# Changes to a minibinder against a Planctomycetia protein

The target was a carboxypeptidase regulatory-like domain-containing protein from Planctomycetia.

Target sequence: MKRFIWTTIPYLFLVALLTGCGQAGPETGQVSGTVTYNGKTLPAGTIVFIPEKEGSLTAYAEIQEDGTYVAGTEAFGPGVPLGKHRVMISAFIDHGPEKPVEAILPEKFSSDRKSGLTVDVEPGDNVVDFPL

Starting binder: SRRFRERLEREAELYKRYLEDLLERTKDEERRRLIRAMLRFMEENEDNPFIVIFAFIAFLDYLQ

Structure prediction before any mutation:
């Protein structure tokens, strides 16, 4: 009995620590909306939500062809931690293997310092549009 | 979710190709070294698109 404790229980405890965070995720709100650029739907891109609160999780969204997005985290799926976030958006088009990848947004939107984009996430549904 | 991760994986691959194209256009040796280092980072972390996307966007900001 005690001879198995050293090899089994420490390993299981370590694995439980790595997976145990899944029982109690952070408080989140649902964040969704649309992205436009120069009044037109932005058909591609990635949004990054960088939390201001220390210890909170970064969230991400892929912009769909209709310009809509739903944000989530790697660890917990849909939902964005509560509180203020700085936002960055980048969008690129692949013209095929023989052509350069095209950046379709001004570089300032790829900078959390220069984008000028923020969101304050509240519990429940947050519809947040980005008219760029 | 798996679809959410898969979409971000496609974006991360597109970002890698953007840097490869940028490297070809870049003459400054210090900037070339930074771009190559970022490409190595992306390759070493290709199984985590979240880290790659965050790091890429921060890297573009640094180059400005």

Every structure and outcome here came from prediction, and no affinity was measured.

(1) The first variant combined L8M and Y15F in helix 1, where binder L8 had rested on target Y60, and Y15 had touched target F92 and hydrogen-bonded to T46 and S90. It outperformed the starting design in silico and became the baseline. M8 reached across target Y60, A61 and E62, while F15 lay against T46 and F92 without the hydrogen bonds. Broader packing may have helped, though neither change was tested alone.

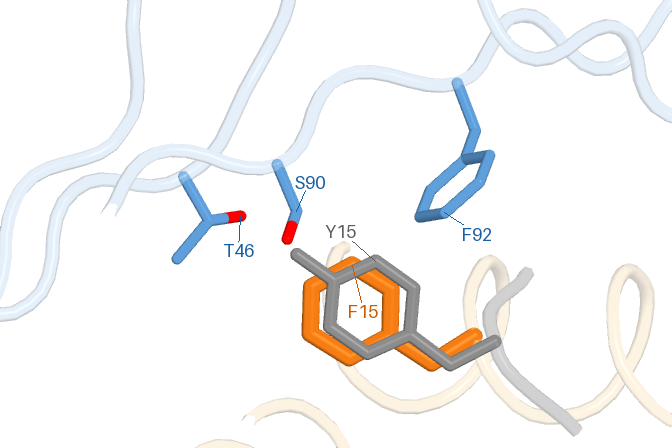
Y15F, with the old side chain in gray, the new one in orange, and target T46, S90 and F92 in blue. Each close-up shows one of several predicted models, with close polar atoms joined by dashes; some don't hold up in repeat predictions, and the text doesn't count them.

(2) F4L and E11K also fell in helix 1. Binder F4 had covered target Y60, G72 and T73, and E11 had hydrogen-bonded to target T46 beside the like-charged E62. The calculation strongly disfavored the pair. No reliable pose emerged, leaving no contacts to explain why.

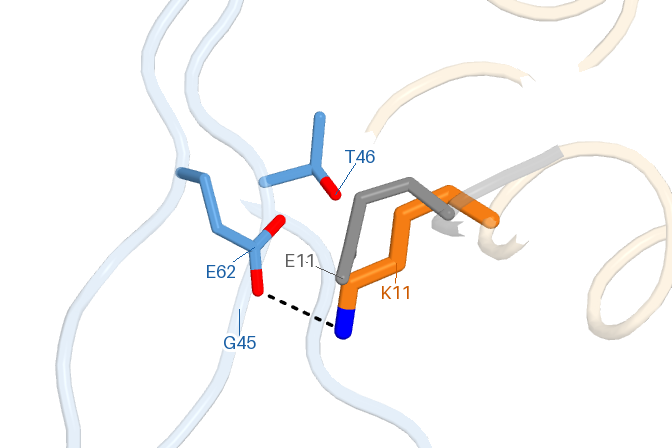
E11K beside target G45, T46 and E62.

(3) L14G in helix 1 came with F50K, F56Y and D61H in helix 3. Binder L14 had touched target F92, D94 and V101; F50, target Y60 and E74; F56, target F92; and D61, target S111. By the model, this variant was far less likely to bind. It could not be placed with confidence, perhaps because two hydrophobic side chains had gone at once.

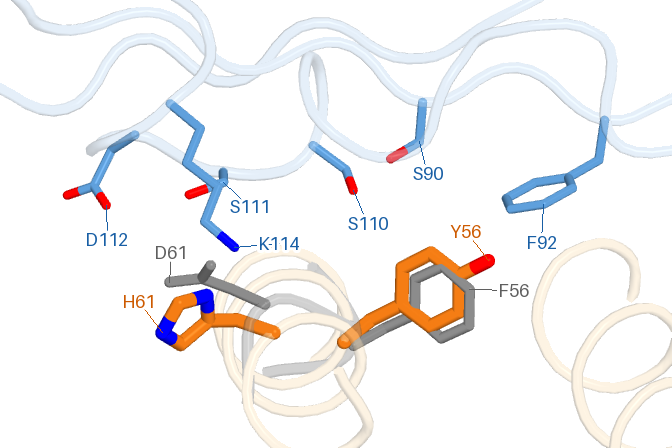
D61H and F56Y, laid onto the earlier pose, near target F92, S111 and D112.

(4) Next came R7N, F15T, F50I and Q64N. Binder R7 had formed a salt bridge with target E62, F15 had met target T46 and F92, F50 had lain on target Y60 and E74, and the terminal Q64 had hydrogen-bonded to target E107 and K114. The result was markedly inferior by the score. The pose was uncertain, and losing two aromatic rings was only one possible cause.

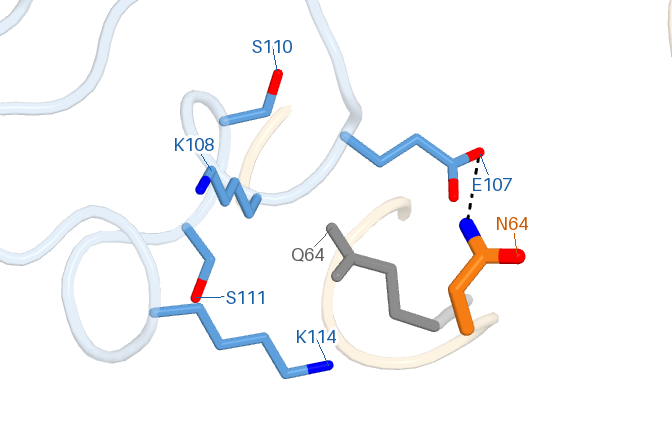
Q64N near target E107, S110 and K114.

(5) I57F enlarged a helix 3 residue that had sat against target V48, M88 and S110. It was predicted to boost binding greatly and entered the baseline. The ring kept those partners and added target T46, I89 and S90, suggesting that it covered this partly hydrophobic stretch of sheet more fully than isoleucine could.

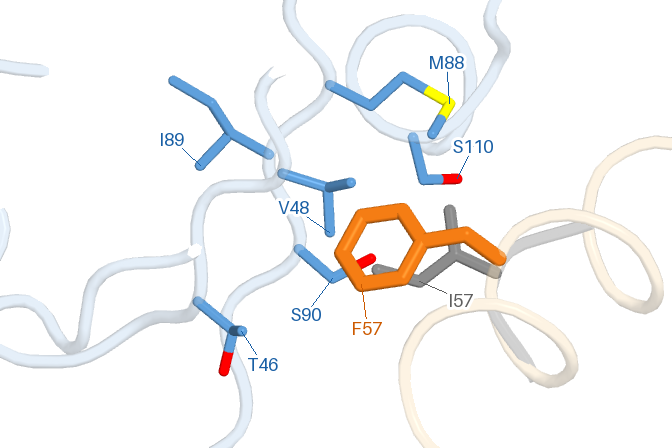
I57F, with the old binder laid onto the new pose, among target T46, V48, M88, I89, S90 and S110.

(6) L60I and Q64K altered the binder's C-terminal end, where L60 had grazed target S90 and S110, and Q64 had hydrogen-bonded to target S110 and the E107 backbone. The variant underperformed badly in silico. K64 formed a salt bridge with target E107, but the pose shifted and binder R5 lost its bridge to target E74. The new ion pair apparently did not make up for the disturbance.

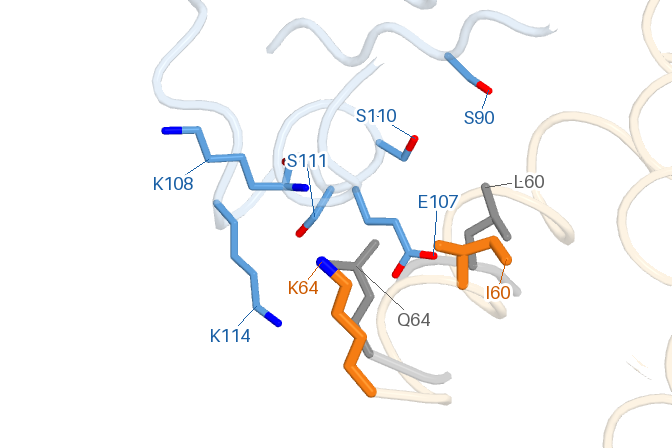
Q64K and L60I with target S90, E107, S110 and K114.

(7) This variant carried L14F, N48H, F57R and Y62R. Binder L14 had touched target F92, D94 and V101, loop residue N48 had hydrogen-bonded to target E74, F57 had covered the patch around target M88, and Y62 had lacked a steady partner. The calculation disfavored it. The binder docked differently, with F14 taking over the M88 patch, R57 meeting target Y60 and E74, and neither H48 nor R62 holding a contact. Arginine probably suited that patch poorly, although its effect was not isolated.

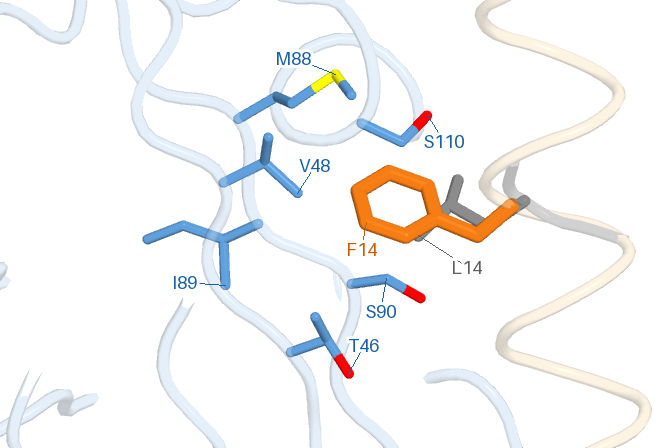
L14F, with the old binder laid onto the new pose, near target V48, M88 and I89.

(8) L14I and F15Q replaced binder neighbors, the first lying against target F92, D94 and V101, the second against T46 and F92. The pair was superior by the score and was carried forward. Both new residues made only glancing contact, I14 with target F92 and V101, and Q15 with T46, S90 and F92, so the contacts did not explain the gain.

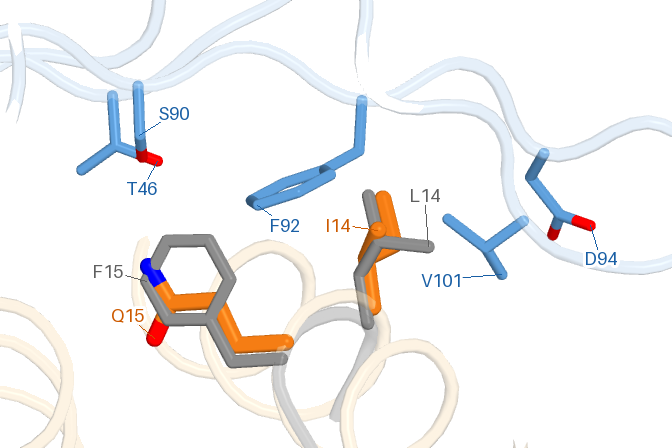
L14I and F15Q with target T46, S90, F92, D94 and V101.

(9) F4H exchanged the binder ring that lay on target Y60, G72 and T73. It was predicted to diminish binding sharply. H4 only brushed Y60 and G72, and its polar ring was probably a poor substitute for hydrophobic packing there.

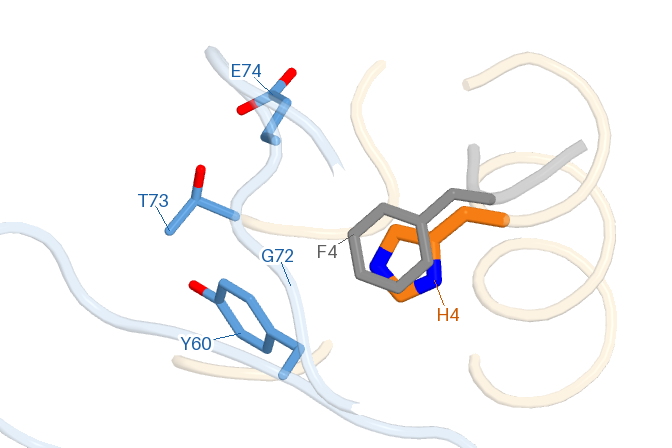
F4H beside target Y60, G72, T73 and E74.

(10) F4L changed the same ring, together with L60M at a binder position that had skimmed target F92 and S110. The model rated this variant much less likely to bind. The pose shifted, L4 kept only a light touch on target T73, M60 had no lasting contact, and binder M8 lost target A61 and E62. Looser packing plausibly mattered, but neither change could be singled out.

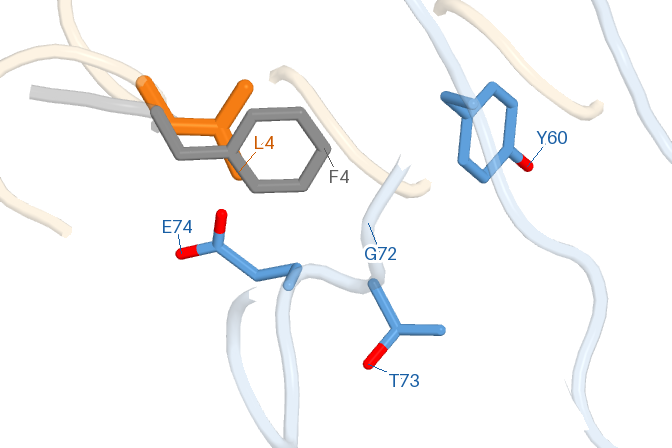
F4L beside target Y60, G72, T73 and E74.

(11) D21H replaced a helix 1 residue that had leaned on target P100 and hydrogen-bonded to the V101 backbone. Predicted binding was essentially unchanged, and the baseline stood. H21 kept the proline contact without the hydrogen bond, suggesting that the bond was dispensable here.

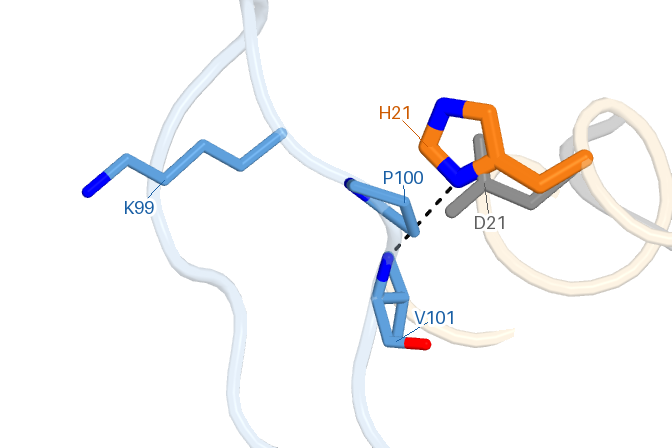
D21H with target K99, P100 and V101.

(12) R7E reversed the charge of the helix 1 residue salt-bridged to target E62. The variant was far inferior by the score and gave no dependable pose. With binder E11 already close to E62, a further carboxylate probably crowded too much negative charge together.

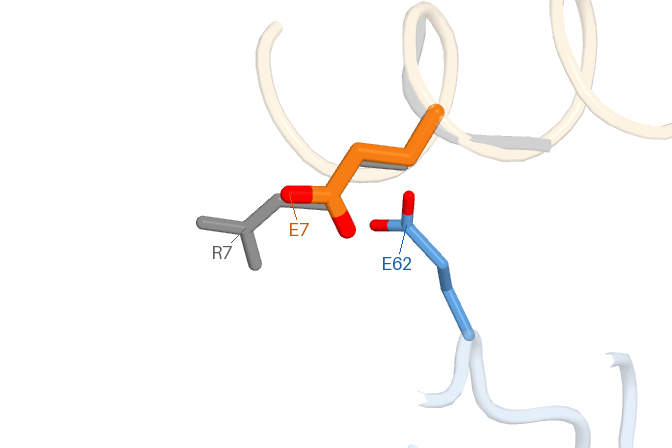
R7E, laid onto the earlier pose, beside target E62.

(13) R10K, Y18L, F50L and F57Y came together. Binder R10 had grazed target E62, Y18 had rested on target F92 and V101, F50 on target Y60 and E74, and F57 on the target's M88 patch. The calculation heavily disfavored the set and found no convincing pose. Removing two rings or adding a hydroxyl at position 57 could each have contributed.

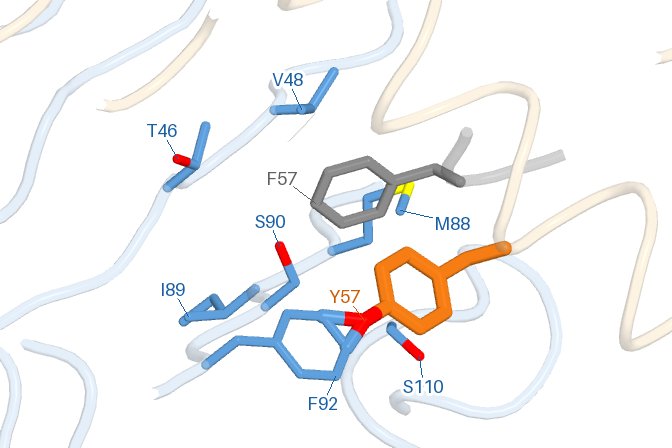
F57Y among target V48, M88, S90 and S110.

(14) F4L and R7E were combined with E11Q and D21Q. Binder F4 had covered target Y60, G72 and T73, R7 and E11 had both met target E62, and E11 and D21 had hydrogen-bonded to target T46 and V101, respectively. This variant outperformed the baseline in silico and replaced it. Q11 hydrogen-bonded to both target T46 and E62, while E7, still near E62, bonded to the target's Q64. L4 held target G72 and T73, binder M8 gained target T46 and Y60, and Q21 kept the backbone bond while packing against target P100 and V101. Neutralizing position 11 may have made E7 tolerable, and M8 may have compensated for the missing ring, but the gain belonged to the whole set.

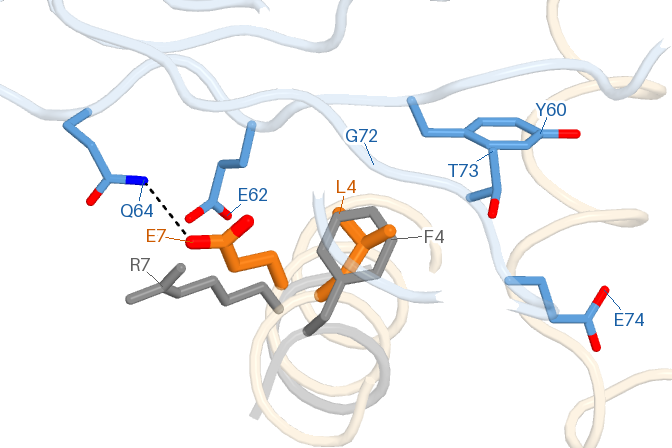
F4L and R7E with target Y60, E62, Q64, G72 and T73.

(15) E20K altered a helix 1 residue without a steady partner, and I53V shortened a helix 3 residue lying on target Y60. The variant roughly matched the baseline by the score and was not kept. V53 still reached Y60 and K20 stayed clear of the target, which probably explained the tolerance.

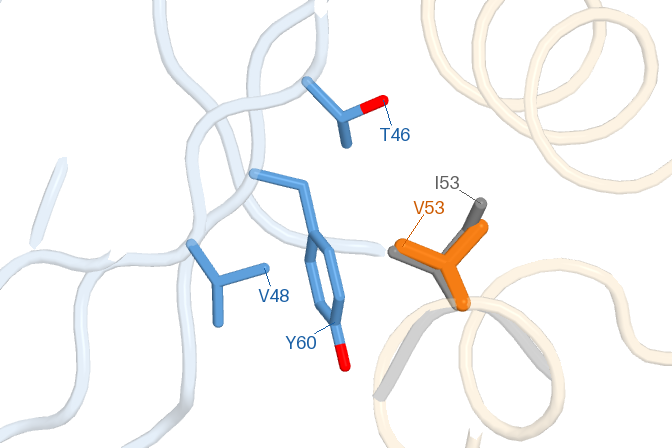
I53V near target T46, V48 and Y60.

(16) S1L and N48H accompanied D61K and Q64Y. Binder S1 and N48 had lightly touched the target around E74. D61 had hydrogen-bonded to target S111 and paired with R113 near D112, and binder Q64 had touched target E107 and bonded to K114. The changes were predicted to diminish binding greatly. L1 met target E74, H48 had no stable contact, and Y64 kept only target E107. K61 paired with target D112 but faced R113, and that repulsion, with the lost hydrogen bonds, may have been costly.

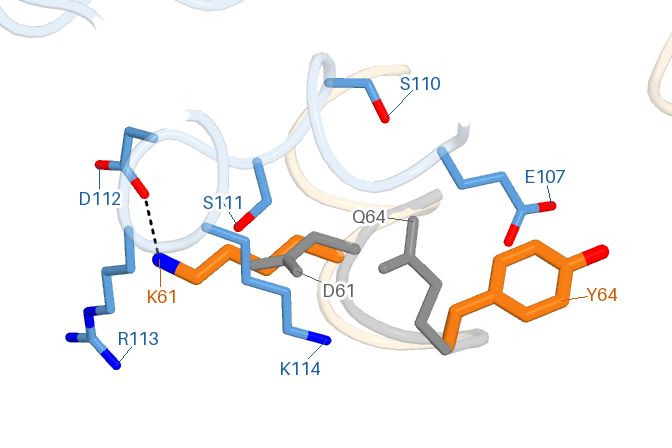
D61K and Q64Y with target E107, S111, D112, R113 and K114.

Variant 14 was the best overall, with a confidently predicted interface, and was far superior to the start by the score. It carried F4L, R7E, L8M, E11Q, L14I, Y15Q, D21Q and I57F.

Final binder: SRRLREEMERQAEIQKRYLEQLLERTKDEERRRLIRAMLRFMEENEDNPFIVIFAFFAFLDYLQ

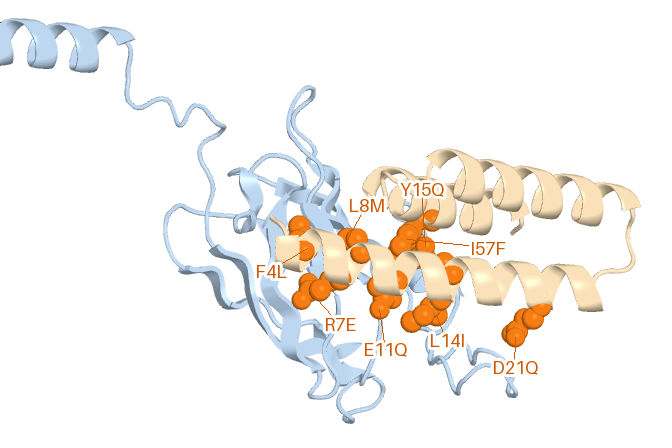
The final complex, with the target in pale blue, the binder in pale orange, and side chains that differ from the start as orange spheres.

The predictions most clearly favored phenylalanine at binder position 57, against the sheet around target V48 and M88. The favored designs also kept hydrophobic residues at binder 4, 8, 50 and 53 around target Y60 and G72, and hydrophobic or aromatic ones at binder 14, 18 and 56 around target F92. Their polar contacts included binder R5 with target E74, R17 with target D94, D61 with target S111, and Q64 with target E107, though none was tested alone. Glutamine at binder 11, 15 and 21 was favored in combination with other changes. The calculation argued against histidine at binder 4 and against acids at both 7 and 11 beside target E62. It also disfavored every variant that replaced binder F50, F57, L60, D61 or Q64, although each of those carried several changes.